Biochemist: The target is hydroxymyristoyl-ACP dehydratase from a Verrucomicrobiota bacterium: MVILDEMFAALLEWRKDCQLTGIRTVKFLAPLKPEQPFTICFSASRDRPGEVNFCCRVEDRIIVEGRLEVCWETQ

The starting antibody Fv, numbered sequentially along each chain, is: VH: QVQLVQSGAEVKKPGASVKVSCKASGYNFDWYAISWVRQAPGQGIEWMGWINLSDGETNYAQKVQGRVTMTTDRSTSTAYMDLRSLRSDDTAVYYCARVPGYTYSVNGDAGAEQVWGQGTTVTVSS VL: DVVMTQSPLSLPVTLGQPASISCRSSQSLLDSKGNNYLNWFQQRPGQSPRRLIYKASNRDSGVPDRFSGSGSGTDFTLKISRVEAEDVGFYYCMQDLQYPRTFGGGTKVEIK

Predicted starting complex, target first:
Amino acid sequence: MVILDEMFAALLEWRKDCQLTGIRTVKFLAPLKPEQPFTICFSASRDRPGEVNFCCRVEDRIIVEGRLEVCWETQ
Amino acid sequence: QVQLVQSGAEVKKPGASVKVSCKASGYNFDWYAISWVRQAPGQGIEWMGWINLSDGETNYAQKVQGRVTMTTDRSTSTAYMDLRSLRSDDTAVYYCARVPGYTYSVNGDAGAEQVWGQGTTVTVSS
Amino acid sequence: DVVMTQSPLSLPVTLGQPASISCRSSQSLLDSKGNNYLNWFQQRPGQSPRRLIYKASNRDSGVPDRFSGSGSGTDFTLKISRVEAEDVGFYYCMQDLQYPRTFGGGTKVEIK
């Protein structure tokens, strides 16, 4: 799916020391039209250090939310 | 409605501290950052600093480094700017603004409005 | 610090006529990807600042198309193609390429 492929690319650009180990949840809140511009955002979880939150938005409307499992490289 | 509402006006003496609040509503607080600026009477805009809400990372202007602390309370969606050791030249209107944190754009710029608080007047006088 | 210099400081304009504001930075605002980290803000009398333009030429959401930004590197221009009464106020450029973020000194636009 286009959103997940772009999410993986964005994660690698955001933090090279971050290794994706799983997907906890993904919620699709609204449809995305083909070729529609959208933005991916990340937030490190405050309560769960092995997790990263992400969202996709069109302007200010969140269309996807998700929780990822990650492993942080030490170095 | 995306909105930033700041605390009310403050009058302080030199040497005191002021803590200005900026309460966000109508959007997910965690996906953005809050920038703080100030504007002295009859003067232009001066950037004070920024706090990224996703990880609490801050960056402060050199002129206020050591005197300012920017914090957030995610449970109330509120950002705070604490300025210590006040001087008369700290008299200004202080604004908060919602700005992007880290972003990755797909199929071009998705667009998002920058949102500002109404301003908080801080007067420092002996 | 990056010094931002605006001209003119005061710009009296006639309704319906074009207006142009210049901003010069002491350092290039281009990043390695070719983006110019230059923003334009409007501040109407008694109001908070409002972003008009980001990355030199992109209009923010809800900004009328009579506002346009151009320029690259160190020299940037904000143009208003046809000035309206609601355009009265101060205009500021700001760089967000590096810390601290810095603003120009402002340009007052008023109807003559």

Structural biologist: All structures and binding changes here are computational predictions, unconfirmed by measurement.

Biochemist: What does heavy-chain S105T do?

Structural biologist: It is predicted to be tolerated, with no clear change in binding. Serine at this CDR-H3 position only grazes target F38 and T39, and threonine's extra methyl group adds no contact. The starting design remains the parent, the best so far on which each new design is built.

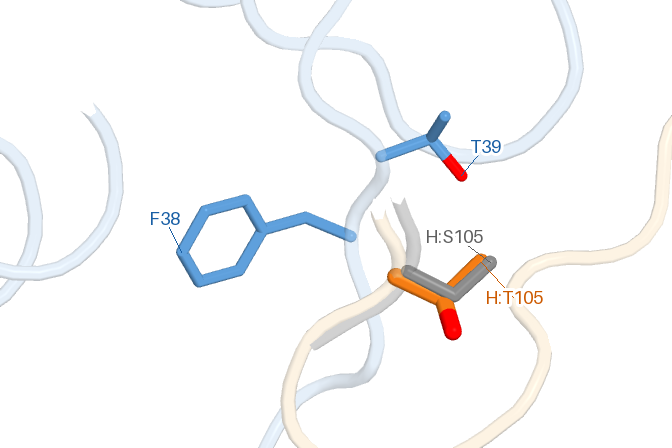
Heavy-chain S105T beside target F38 and T39, with the old side chain gray, the new one orange and target residues blue. In every panel, a dashed line is a polar contact in that particular model; the text goes by what most predictions agree on, which may be fewer bonds.

Biochemist: And its neighbor, heavy-chain Y104I?

Structural biologist: That is predicted to diminish binding, so the parent stays. Tyrosine hydrogen-bonds to target E6 and lies against A9, A10, E13 and I40. Isoleucine keeps only the A10 contact and the backbone hydrogen bond with I40, probably because it cannot reach as far along the helix. Heavy-chain Y102 also rearranges its hydrogen bonds and loses contact with target F42.

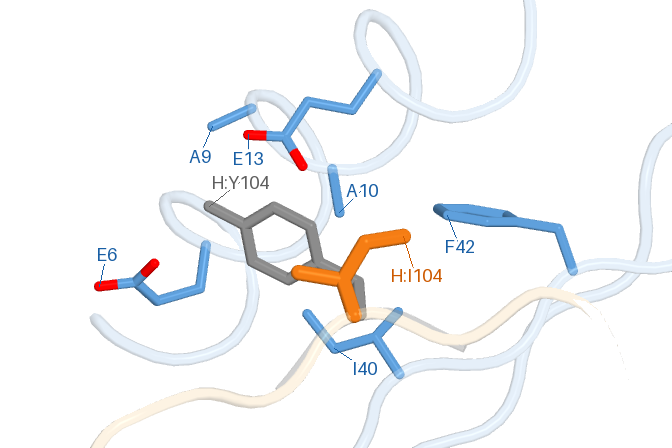
Heavy-chain Y104I with target E6, A9, A10, E13, I40 and F42.

Biochemist: What about heavy-chain Y104M?

Structural biologist: A large predicted loss, and it is not kept. Methionine retains the same two contacts as isoleucine, while heavy-chain Y102 loses its hydrogen bonds to target E13 and the A10 backbone. Neither replacement supplies tyrosine's ring or hydroxyl, but the contacts do not clearly explain why methionine costs more.

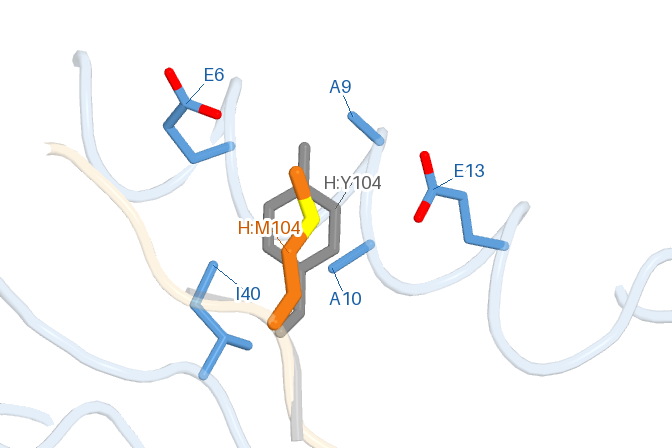
Heavy-chain Y104M with target E6, A9, A10, E13 and I40.

Biochemist: How do heavy-chain D30T, S54R and Y102H fare together?

Structural biologist: They are predicted to be damaging, leaving the parent in place. In CDR-H2, the arginine gains contacts with target S43 and N53, while in CDR-H1 the threonine loses a faint touch on S43. Histidine keeps tyrosine's contact with target W14, but loses F42 and the hydrogen bonds to A10 and E13. The salt bridge from light-chain K33 to target E13 also goes, as do heavy-chain Y104's contacts with target E6 and A9. These losses may outweigh the additions, though no single substitution can be blamed.

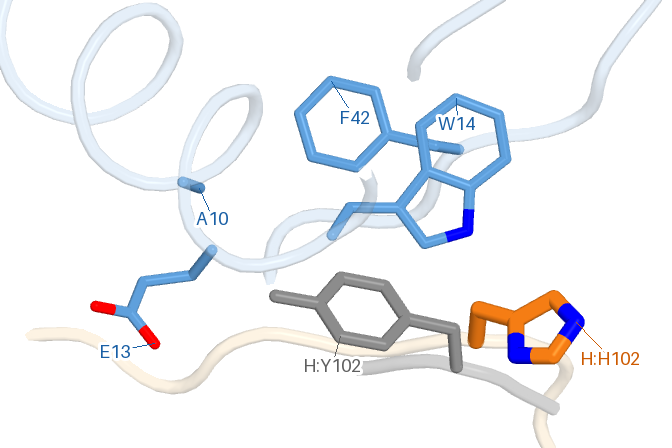
Heavy-chain Y102H with target A10, E13, W14 and F42.

Biochemist: What happens with heavy-chain V106D, N107H and G108A?

Structural biologist: Binding is predicted to diminish sharply, and the design is dropped. In the parent, the valine rests against target E6 and F38 and pairs with the F38 backbone, the asparagine contacts E35 and bonds to the Q36 backbone, and the glycine skims P37 and F38. The variant has no reliable bound position, so its contacts are unknown. Repulsion between the new aspartate and target E6 is one possible cause.

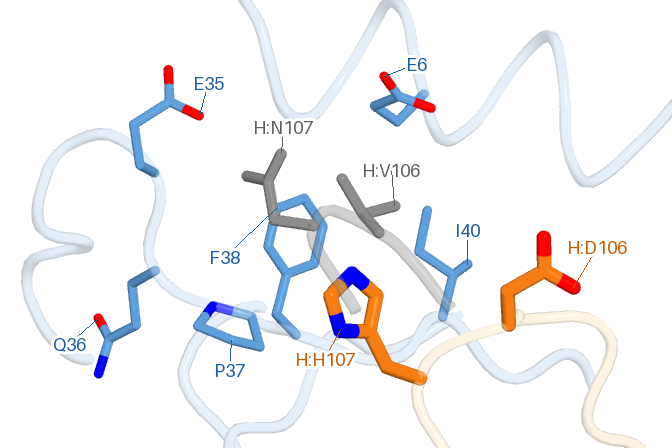
Heavy-chain V106D and N107H overlaid on the parent's pose, with target E6, E35, Q36, P37, F38 and I40.

Biochemist: And heavy-chain R98E, Y104V and G111R?

Structural biologist: This set is predicted to be severely damaging and is also dropped. It replaces the arginine that forms a salt bridge with target D60 by a negative charge, removes the tyrosine from the target helix, and puts a bulky residue near target R57 and E59. Any of these could matter, and the modelled complex is too uncertain to show new contacts.

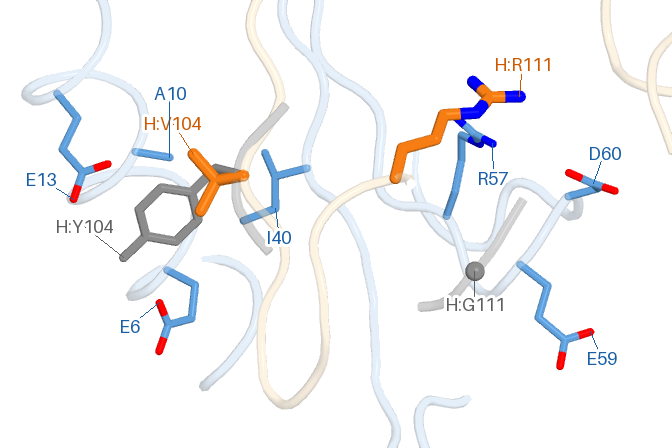
Heavy-chain Y104V and G111R with target E6, A10, E13, I40, R57, E59 and D60.

Biochemist: What does heavy-chain R98F do alone?

Structural biologist: It gives a large predicted loss, so arginine stays. No dependable binding arrangement emerges. Phenylalanine is large but uncharged, which suggests that bulk cannot replace the pairing with target D60.

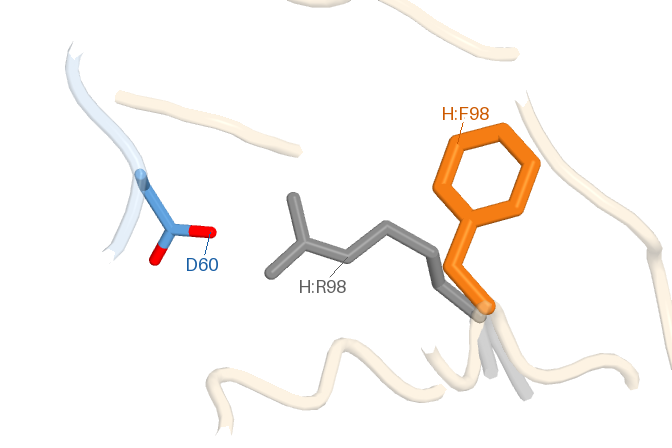
Heavy-chain R98F overlaid on the parent's pose, with target D60.

Biochemist: And a polar residue there, heavy-chain R98N?

Structural biologist: That too is predicted to diminish binding greatly and is discarded. Again the antibody cannot be placed reliably. Asparagine can form hydrogen bonds, but it is short and neutral, so I infer that arginine's charge and reach toward target D60 matter.

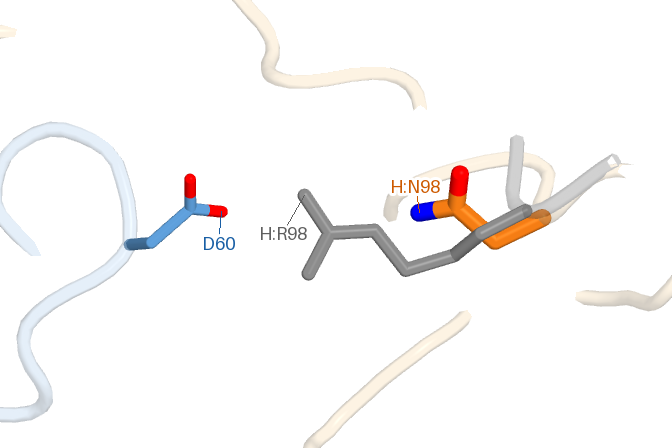
Heavy-chain R98N overlaid on the parent's pose, with target D60.

Biochemist: How about heavy-chain R98S, A110M and A112S?

Structural biologist: Another large predicted loss, and the parent stands. Serine cannot form the salt bridge to target D60. Heavy-chain A110 normally sits against target P37 and F38, while heavy-chain A112 brushes target R57, E59 and D60. The new contacts are unresolved. Losing the arginine could be enough, so this says little about either alanine.

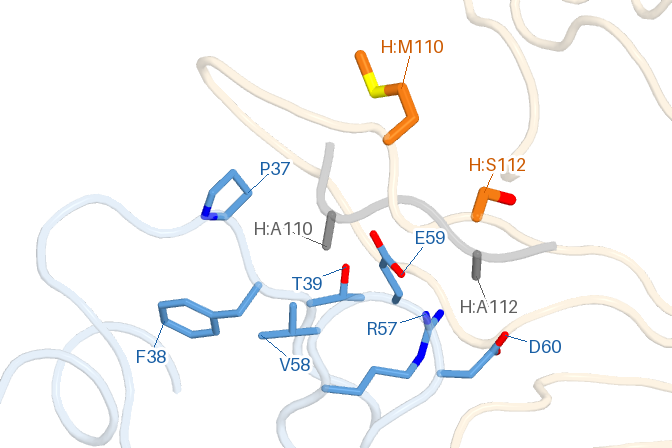
Heavy-chain A110M and A112S overlaid on the parent's pose, near target P37, F38, R57, E59 and D60.

Biochemist: What comes of heavy-chain W31Y, Y104I and E113K?

Structural biologist: The combination is predicted to boost binding and becomes the parent. Like tryptophan, the CDR-H1 tyrosine covers target strand residues C41, F42, S43, N53, F54 and C55, and it adds a hydrogen bond to the F54 backbone. Isoleucine again gives up most of the helix contacts, and heavy-chain Y102 loses its bonds to target A10 and E13. Residue 113 only brushes target D60 before and after, though lysine may suit that acidic neighbor better than glutamate. Since Y104I alone is a predicted loss, the benefit probably involves one or both of its companions.

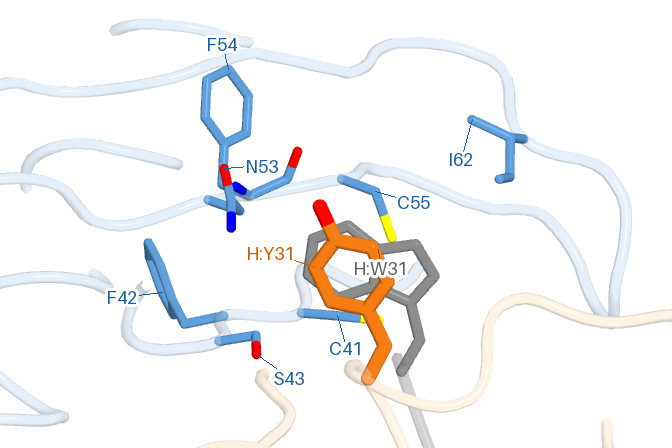
Heavy-chain W31Y with target C41, F42, S43, N53, F54, C55 and I62.

Biochemist: On that parent, what do heavy-chain S105T, N107G and A112Y do?

Structural biologist: They are predicted to be damaging and are not carried forward. Glycine gives up asparagine's contact with target E35 and its bond to the Q36 backbone, leaving a faint touch on P37. Threonine and tyrosine make only glancing contacts. The missing asparagine is a plausible cause, but it is not isolated here.

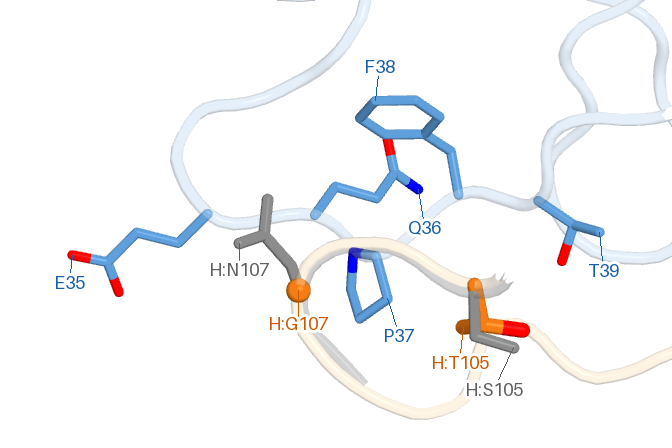
Heavy-chain N107G and S105T with target E35, Q36, P37, F38 and T39.

Biochemist: And heavy-chain Y31F, S105G and D109E?

Structural biologist: A predicted loss, so the parent holds. Phenylalanine covers the same strand patch but lacks the hydroxyl to bond with the target F54 backbone. The other two positions stay peripheral. Hydrogen bonds from heavy-chain Y32 to target D60 and from heavy-chain N107 to target Q36 also disappear, although the heavy-chain A110 backbone gains one to target T39. This fits a useful hydroxyl at position 31 without proving it.

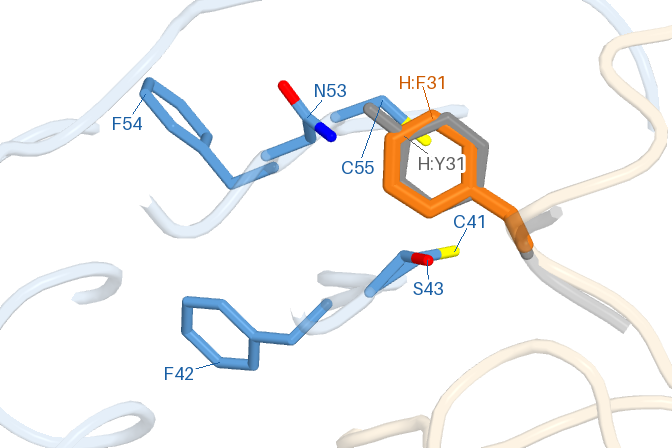
Heavy-chain Y31F with target C41, F42, S43, N53, F54 and C55.

Biochemist: What about heavy-chain N28R?

Structural biologist: Predicted binding is essentially unchanged, and the parent is retained. This CDR-H1 asparagine has no lasting contact, whereas arginine reaches target I62 and forms a salt bridge with E65. The cost of desolvating and ordering a long side chain may cancel the benefit.

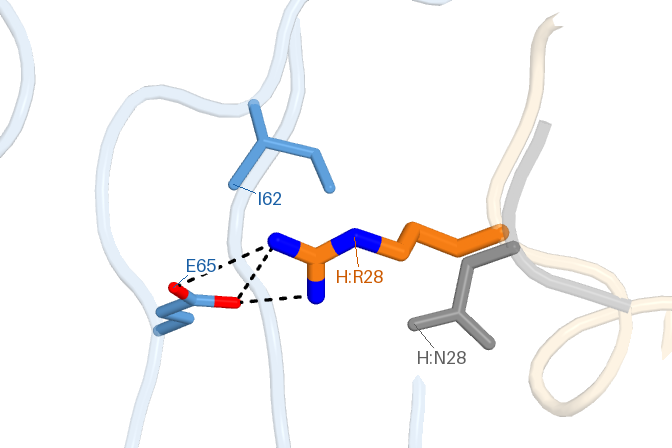
Heavy-chain N28R with target I62 and E65.

Biochemist: How does heavy-chain S105T fare alone on this parent?

Structural biologist: Here it is predicted to diminish binding, so serine stays. Serine grazes target F38, and threonine grazes F38 and T39, which does not explain the result. A substitution tolerated in one background need not be tolerated in another.

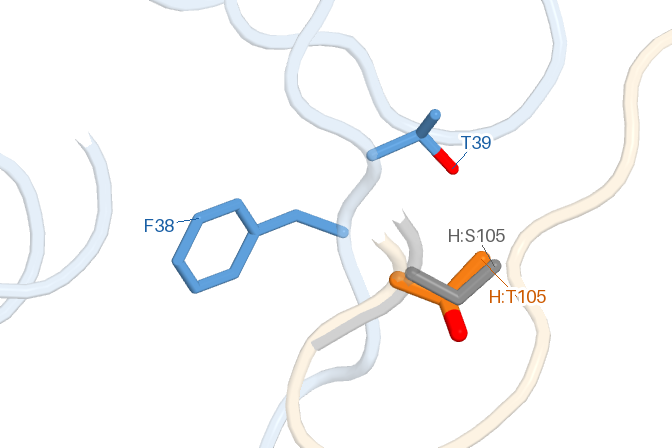
Heavy-chain S105T with target F38 and T39.

Biochemist: And heavy-chain N107V?

Structural biologist: It is predicted to be strongly damaging and is left out. Valine still touches target E35, but its nonpolar side chain cannot bond to the Q36 backbone. Heavy-chain Y32 also loses its packing against target R57. As with the glycine design, this suggests that asparagine's hydrogen bond helps secure the loop.

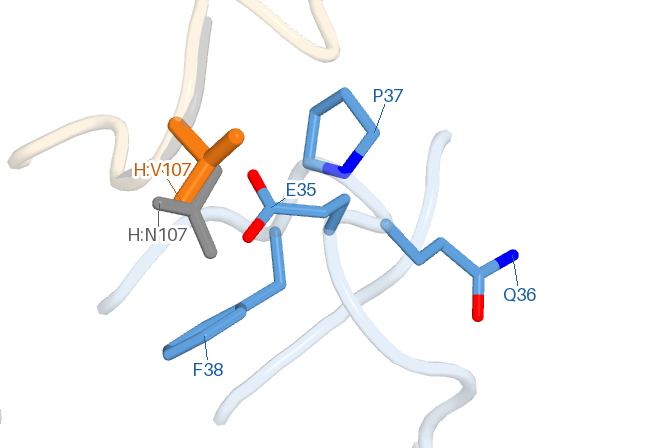
Heavy-chain N107V with target E35, Q36, P37 and F38.

Biochemist: What does heavy-chain Y102F do?

Structural biologist: It is predicted to be advantageous and is adopted. The parent's tyrosine lies against target W14 and F42 and bonds to the W14 backbone. Phenylalanine loses that bond, keeps both aromatic contacts and adds packing against E13. The site seems to reward a nonpolar ring more than a hydroxyl, consistent with the loss of F42 contact in the histidine design.

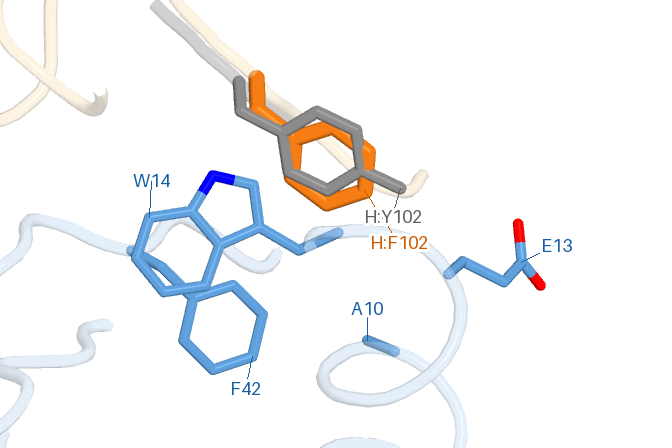
Heavy-chain Y102F with target A10, E13, W14 and F42.

Biochemist: Which design is best overall?

Structural biologist: The one carrying heavy-chain W31Y, Y102F, Y104I and E113K, with the light chain unchanged. It shows a large predicted gain over the start and a confidently modelled interface. Its sequence is: VH: QVQLVQSGAEVKKPGASVKVSCKASGYNFDYYAISWVRQAPGQGIEWMGWINLSDGETNYAQKVQGRVTMTTDRSTSTAYMDLRSLRSDDTAVYYCARVPGFTISVNGDAGAKQVWGQGTTVTVSS VL: DVVMTQSPLSLPVTLGQPASISCRSSQSLLDSKGNNYLNWFQQRPGQSPRRLIYKASNRDSGVPDRFSGSGSGTDFTLKISRVEAEDVGFYYCMQDLQYPRTFGGGTKVEIK

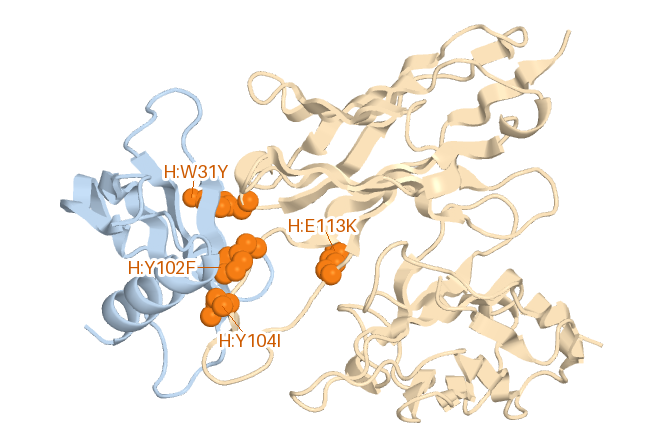
The final complex, with the target pale blue, the antibody pale orange and side chains that differ from the start as orange spheres.

Biochemist: So what does this target want from a binder?

Structural biologist: The predictions favor a heavy-chain CDR-H3 whose residues 104 and 106 pair backbone to backbone with target I40 and F38. Around that pairing, they favor heavy-chain R98 for the charge of target D60, heavy-chain N107 for the target Q36 backbone, and a nonpolar ring at heavy-chain 102 against target W14 and F42. In CDR-H1, they lean toward tyrosine at 31, covering the strands and bonding to target F54, although its contribution is never separated from that of accompanying substitutions. At heavy-chain 104, tyrosine beats isoleucine and methionine in single comparisons, even though the best design carries isoleucine.

They argue against replacing heavy-chain R98 or N107, and threonine at heavy-chain 105 is neutral at best. Nor do they reward every added contact, since even a new salt bridge to target E65 brings no predicted gain.